The target was ribonuclease K3 from Sus scrofa: IPKNLTRAQWFTIQHIQPSPLQCNKAMNSVNNYTWHCKPQNTFLHDSFQDVATACNLPNITCKNGQNNCHQSAKPVSLTQCSFTGGNYPNCRYKDAAQYKFFIVACDPPQKGDPPYPFVPVHLDKII

The starting binder was a nanobody, numbered sequentially along its chain: DVQLVESGGGLVQPGGSLRLSCAASGFTSSNSLLGWFRQAPGKEREFIGAIEWSSGRTYYAISERGRFTISRDNSKNTLYLQMNSLRPEDTAVYYCAARGVRYGSSGTPTLIEYWGQGTLVTVSS

A model of the two together, with the target as the first chain:
Amino acid sequence: IPKNLTRAQWFTIQHIQPSPLQCNKAMNSVNNYTWHCKPQNTFLHDSFQDVATACNLPNITCKNGQNNCHQSAKPVSLTQCSFTGGNYPNCRYKDAAQYKFFIVACDPPQKGDPPYPFVPVHLDKII
Amino acid sequence: DVQLVESGGGLVQPGGSLRLSCAASGFTSSNSLLGWFRQAPGKEREFIGAIEWSSGRTYYAISERGRFTISRDNSKNTLYLQMNSLRPEDTAVYYCAARGVRYGSSGTPTLIEYWGQGTLVTVSS
Repeated sequence: IPKNLTRAQWFTIQHIQPSPLQCNKAMNSVNNYTWHCKPQNTFLHDSFQDVATACNLPNITCKNGQNNCHQSAKPVSLTQCSFTGGNYPNCRYKDAAQYKFFIVACDPPQKGDPPYPFVPVHLDKII
Repeated sequence: DVQLVESGGGLVQPGGSLRLSCAASGFTSSNSLLGWFRQAPGKEREFIGAIEWSSGRTYYAISERGRFTISRDNSKNTLYLQMNSLRPEDTAVYYCAARGVRYGSSGTPTLIEYWGQGTLVTVSS
């Protein structure tokens, strides 16, 4: 997590893109924070607010065994970006548009986060 | 405001070594990542490696093969790039850069990048 960002802010930068996108352009917003080409990244085509409503749904088990995961109520439009070559800042990606459920891990907000009971902090998987 | 000034570039023979310096002024704790980039004639700018300033942790571009070492001197606010076993293809303008995050009045994070003017390294016999 880049310094001086909350976990929810970093989630938003990596995974929230309300409008359809091209990976080669959209990944700059992620990669410029870390100065490397992220191997794979999923952008959800929803607002942070809409994605965060999943945190109010029943808990399920995450990949890592924690119980703070939540599945979206319905599928959403999303784009998976997969690295195909290049060196930062010239990262190239393949776009894969999909319509799938997402699973997010949610935690209490940190200072600077919206005042929700829980906020998304990790994208666990899509199904 | 952050200013970055590179020095130490010049002409060196193949197989030689150079150490580049980047003097940072106006640097604050909010700037957490400093690093080196280079741009060879006719090529795109490429990342070499970076150091997380507070911890001293370094990492390098995947393509980097261990000839270059990044270090810092906190007391002088200076970043270094040690280049060994130099080859003609290392000829480039070398840039120091800093990456930070700034918050506006709304609390929205903004990516801030600072760049030096560059220093030319020429590897030729």

All structures and binding outcomes below were computed, and none was measured.

## Round 1

The sequence containing S30Q/G35A/T110A was predicted to bind far more loosely than the starting design. Binder Ser30 had made a backbone hydrogen bond to target Asn4, while Gly35 and Thr110 had only grazed target Trp35 and Tyr33, respectively. A methyl group added beside the tryptophan may have crowded it, but no reliable pose emerged and no single replacement could be blamed.

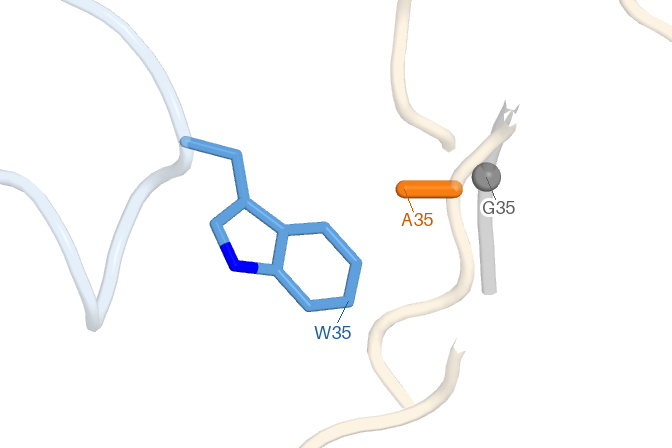
G35A is shown beside target Trp35, with the old side chain in gray, the new one in orange and the target in blue. Throughout, dashed lines are the polar contacts of just the one model drawn; only those that persist from model to model count as bonds in the text.

## Round 2

With S30D/L33E/L34M/R99W in place, predicted binding fell sharply. Binder Leu33 and Arg99 had both packed against target Trp35, and Arg99 had also hydrogen-bonded to the backbone of target Tyr33. A rigid indole at position 99 may have been unable to reproduce those contacts, although the new pose was too uncertain to tell.

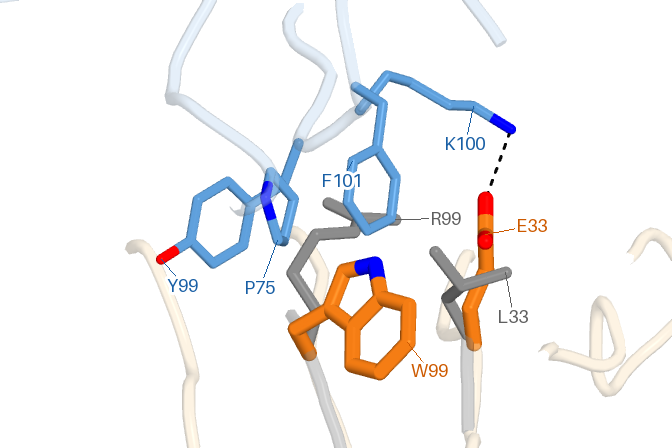
R99W/L33E is shown near target Pro75, Tyr99, Lys100 and Phe101, with the earlier binder superposed.

## Round 3

The predicted effect of S55D/R99K/V101I on affinity was slightly beneficial, and this design became the running best. Binder Ser55 had lacked a steady partner, whereas Asp55 formed a salt bridge with target Lys3. Lys99, long and cationic like arginine, kept the contacts with target Tyr33 and Trp35, and Ile101 packed against target Leu5 and Tyr33 as valine had. The new charge pair may have been partly offset by losses between binder Tyr59 and target Thr34, and between binder Tyr103 and target Asn4.

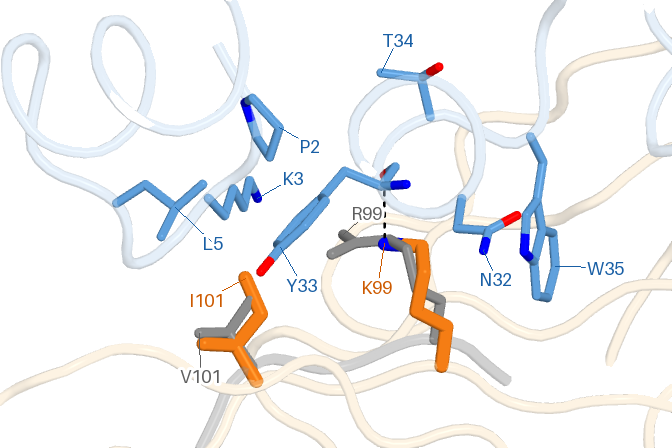
R99K/V101I is shown with target residues including Leu5, Tyr33 and Trp35.

## Round 4

When L33E/L34M/K99W/I101V was introduced, the modelled complex was far weaker than that of the running best. No dependable pose remained. As in round 2, the changes removed binder Leu33 and the flexible basic residue at 99 from around target Trp35, casting suspicion on the shared L33E/L34M/K99W combination without separating its parts.

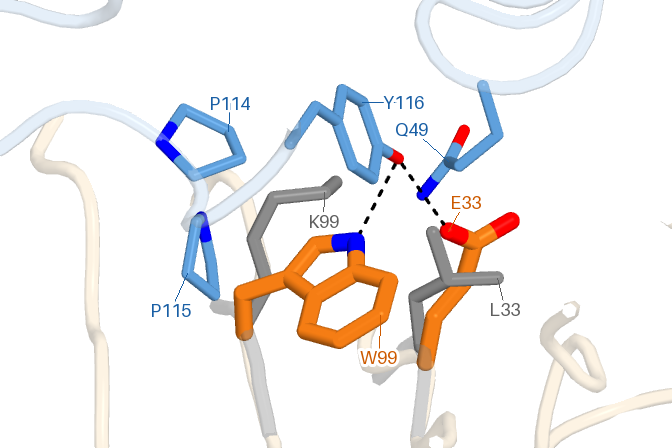
K99W/L33E is shown near target Gln49, Pro114, Pro115 and Tyr116, with the earlier binder superposed.

## Round 5

The sequence containing A50Y was predicted to bind more loosely. Binder Tyr50 retained alanine's contact with target Trp35 and added a hydrogen bond to the backbone of target Thr34. Despite other new contacts, framework residue Phe37 lost its packing against target Tyr88, and Glu44 and Arg45 lost contacts with target Asn90. The larger ring probably pushed the framework away from that loop.

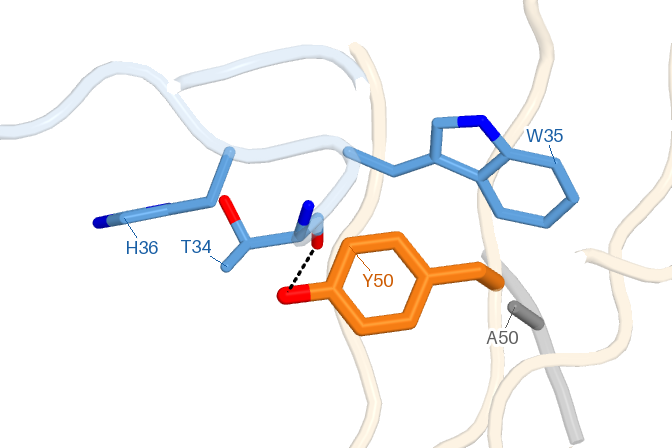
A50Y is shown with target Thr34, Trp35 and His36.

## Round 6

With E113M in place, predicted binding rose, giving a new running best. In binder CDR3, Glu113 had only brushed target Asn32, Trp35 and Tyr88, whereas Met113 packed against Trp35. A flexible nonpolar chain likely suited this aromatic surface better than a carboxylate, enough to outweigh a lost hydrogen bond between binder Tyr103 and target Gln9.

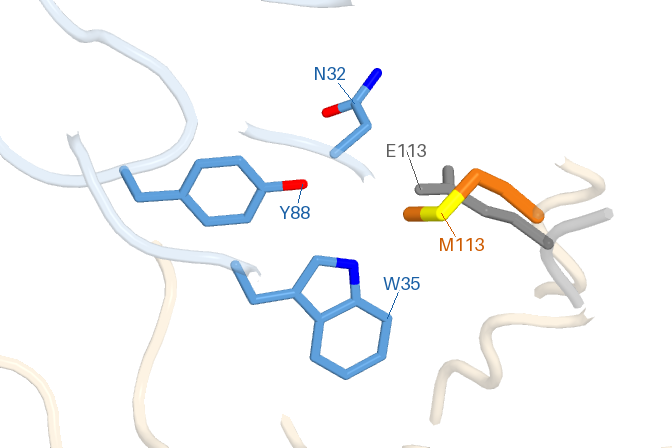
E113M is shown with target Asn32, Trp35 and Tyr88.

## Round 7

The expected effect of G35W/Y103S/P109Y on affinity was strongly detrimental. Binder Tyr103 had engaged target Asn4, and Pro109 had rested against target Leu5 and Gln9. The variant could not be placed reliably, but exchanging the binder's glycine for the largest side chain may have left too little room for the target's Trp35.

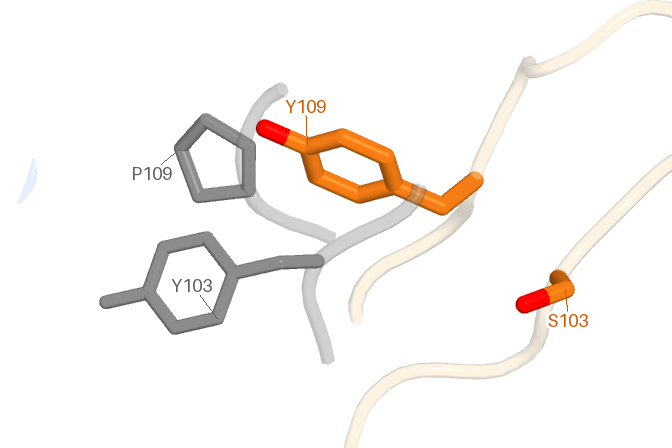
P109Y/Y103S is shown with the earlier binder superposed.

## Round 8

When N31Q/E52W/A98F/L111H was introduced, the predicted complex was far weaker. Binder Asn31 had lain against target Lys3 and Asn4, and Leu111 against target Asn32 and Tyr33. Polar histidine may have been a poor substitute for leucine there, although without a trustworthy pose the cause remained open.

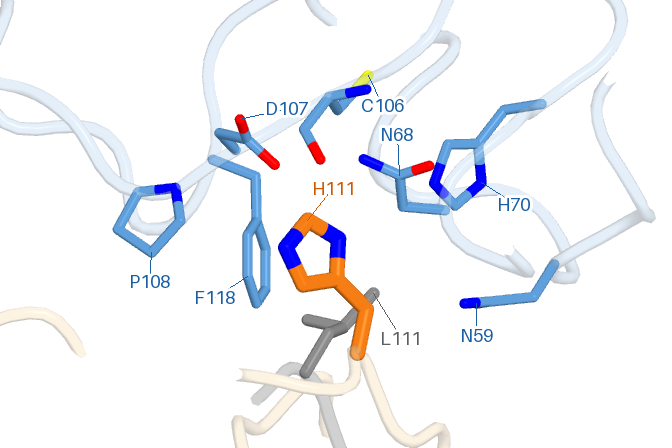
L111H is shown near target residues including Asn68, His70 and Phe118, with the earlier binder superposed.

## Round 9

The sequence containing N31W/L33K/D55A/M113Y was predicted to bind far more loosely. It had no well-defined pose. Binder Ala55 could not sustain the salt bridge to target Lys3, and both Leu33 and Met113 had packed against target Trp35. Lost charge pairing and added bulk were both plausible causes.

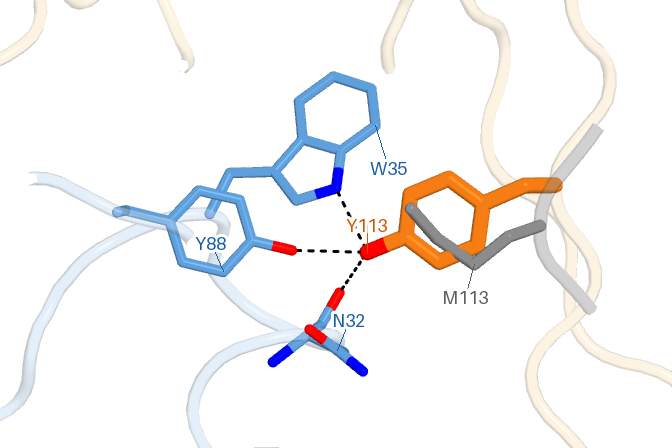
M113Y is shown with target Asn32, Trp35 and Tyr88.

## Round 10

With L33E/I101V/P109L/M113E in place, predicted binding stayed about level, and the running best was retained. Binder Glu33 largely withdrew from target Trp35, and Glu113 hydrogen-bonded to that residue where methionine had packed. Val101 lost contact with target Tyr33, while Leu109 preserved the packing against target Leu5 and Gln9. A new salt bridge from binder Glu52 to target Lys3 may have compensated. The tolerance of L33E here suggested that it did not alone explain rounds 2 and 4.

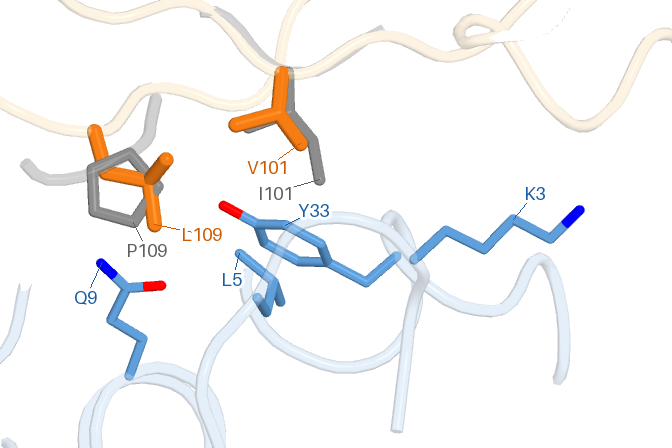
P109L/I101V is shown with target Lys3, Leu5, Gln9 and Tyr33.

## Round 11

For S30Y, essentially no effect on affinity was expected, and it was not kept. Binder Ser30 had no steady contact in the running best, while Tyr30 hydrogen-bonded to target Asn4 and neighboring Asn31 lost its packing there. The new bond used the binder's backbone, suggesting that the ring added little.

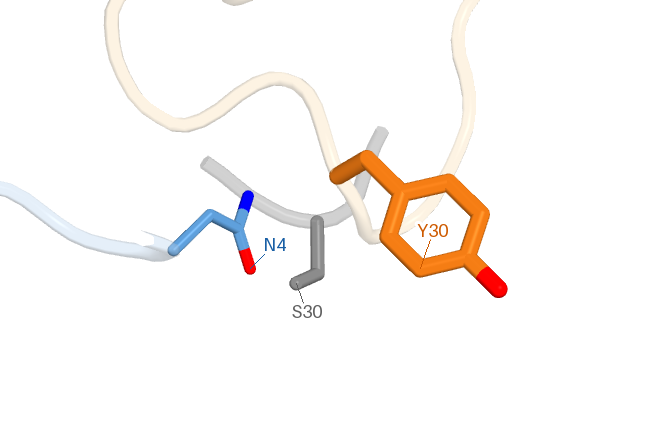
S30Y is shown with target Asn4.

## Round 12

When S29T/A97I/L111R was introduced, the computed complex was far weaker. Binder Ala97 had sat against target Trp35, where branched isoleucine may not have fitted, and arginine put a charge where Leu111 had met target Asn32 and Tyr33. No credible pose was available to distinguish these explanations.

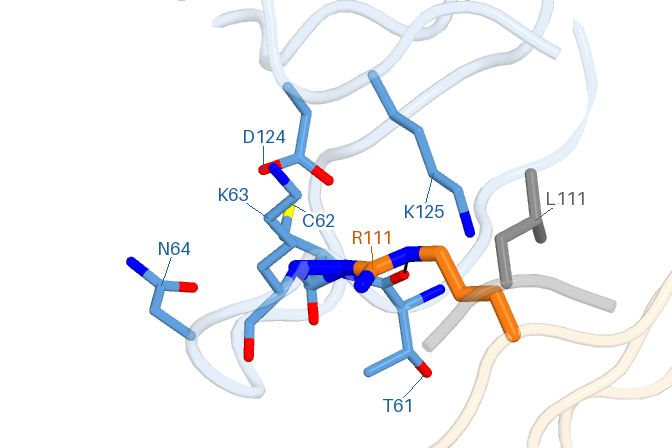
L111R is shown near target residues including Lys63, Asn64 and Asp124, with the earlier binder superposed.

## Round 13

The sequence containing L111T was predicted to bind far more loosely. Binder Thr111 still touched target Asn32 and Tyr33, and new polar contacts appeared elsewhere, so the contacts did not explain the size of the loss. Leucine's larger nonpolar surface presumably mattered, consistent with rounds 8 and 12.

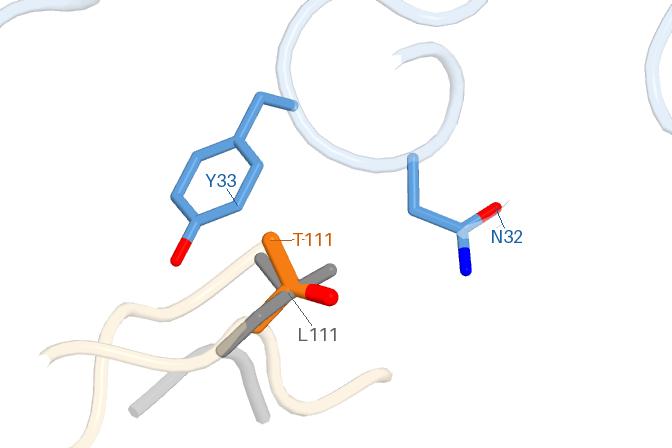
L111T is shown with target Asn32 and Tyr33.

## Round 14

With L34Q in place, modelled binding stayed roughly level, and the replacement was not carried forward. Both side chains at this CDR1 position made only marginal contact with target Trp35. Hydrogen bonds from binder Glu44 to target Asn90 and from binder Ser54 to target Lys3 disappeared at little apparent cost.

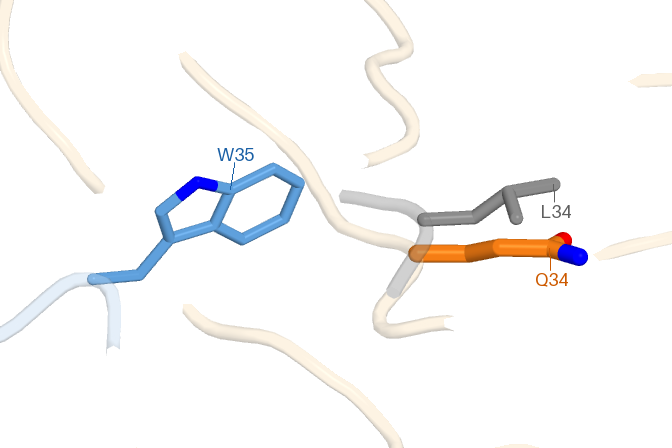
L34Q is shown with target Trp35.

## Round 15

For L33F/A98F/P109K, the predicted effect on affinity was negligible, leaving the running best unchanged. Binder Lys109 retained proline's packing against target Leu5 and Gln9, probably through its aliphatic stem, and added hydrogen bonds to target Gln9 and the Asn4 backbone. However, binder Ile101 lost target Leu5, and Tyr103 lost its own bond to that backbone. Phe33 and Phe98 scarcely reached target Trp35, so gains and losses may have cancelled.

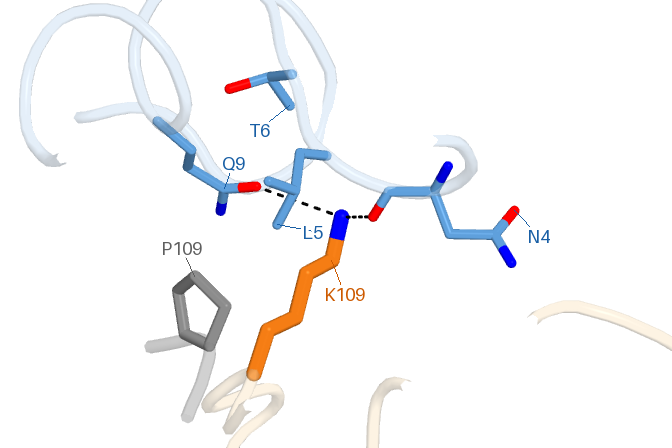
P109K is shown with target Asn4, Leu5, Thr6 and Gln9.

## Round 16

When N31D/L33D/E52D/Y103I was introduced, the predicted complex was far tighter, and this design became the running best. Binder Asp31 hydrogen-bonded to target Asn4 where asparagine had only packed, and Asp52 formed a salt bridge with target Lys3, which Glu52 had merely grazed. Binder Met113 also gained packing against target Asn32. Meanwhile, Asp33 gave up most contact with target Trp35, as Ile103 did with target Asn4. Added negative charge near target Lys3 plausibly helped, but no replacement was tested alone, and salt bridges from Glu52 had brought no net gain in rounds 10, 13 and 15.

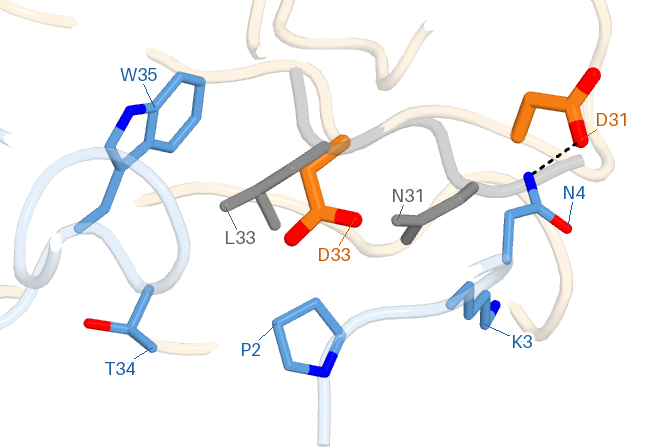
N31D/L33D is shown with target Pro2, Lys3, Asn4, Thr34 and Trp35.

## Round 17

The sequence containing D31F/D52W/A98M/K99F was predicted to bind far more loosely. Aromatic rings displaced the polar groups that had bonded to target Asn4, Lys3 and Tyr33. The binder adopted a different pose, with Phe31 against target Pro18, Trp52 against target Thr53, and Phe99 against target Pro114 and Pro115. The lost polar contacts had probably helped to hold it at the original site.

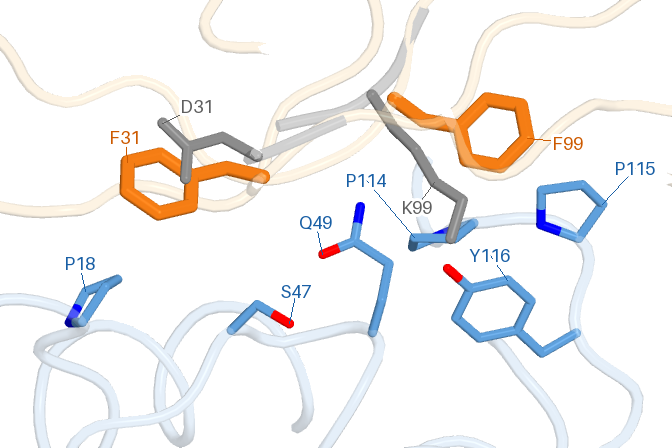
K99F/D31F is shown near target residues including Pro18, Gln49, Pro114 and Pro115, with the earlier binder superposed.

## Round 18

With T110V in place, predicted binding stayed about level, and the replacement was not kept. The similarly shaped binder side chains both only skimmed target Tyr33, suggesting that threonine's hydroxyl mattered little. New contacts with target Lys3, His36 and Asn87 may have balanced losses at target Gln9 and Trp35.

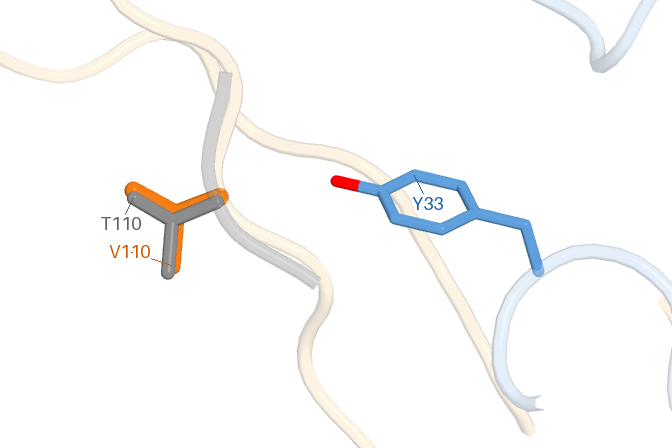
T110V is shown with target Tyr33.

## Final design and target preferences

The best design came from round 16 and carried N31D/L33D/E52D/S55D/R99K/V101I/Y103I/E113M. It was predicted to bind far more tightly than the starting nanobody, through a confidently modelled interface.

Its sequence was: DVQLVESGGGLVQPGGSLRLSCAASGFTSSDSDLGWFRQAPGKEREFIGAIDWSDGRTYYAISERGRFTISRDNSKNTLYLQMNSLRPEDTAVYYCAAKGIRIGSSGTPTLIMYWGQGTLVTVSS

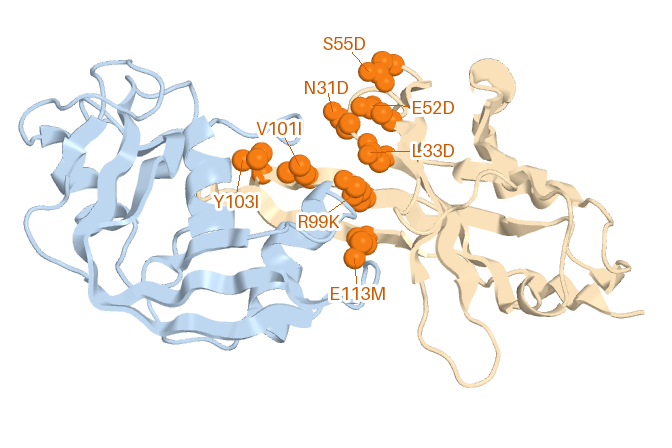
The final complex is shown with the target in pale blue, the binder in pale orange and side chains that differ from the start as orange spheres.

The predictions favored a close fit around target Trp35, formed by small binder residues Ala50 and Ala97, aromatic Phe37, Phe47 and Tyr59, and flexible, nonpolar Met113. Framework residues Phe37, Glu44, Arg45 and Phe47 held the target's Tyr88 to Asn90 loop, although none was varied. In CDR3, the favored arrangement placed Leu111 against target Asn32 and Tyr33, a long basic residue at 99 against the Tyr33 backbone, and an aliphatic residue at 101 against target Leu5.

Near target Lys3 and Asn4, the predictions favored short acidic or polar side chains, notably binder Asp31, Asp52 and Ser54, though none was tested alone and the earlier Asp55 salt bridge was absent from the final interface. Binder positions 30, 33, 34, 103, 109 and 110 tolerated some change. The clearest replacements to avoid were tyrosine at 50 and threonine at 111. Combined replacements also argued, less directly, against histidine or arginine at 111, added bulk at 35 or 97, and aromatic rings at 31, 52 or 99.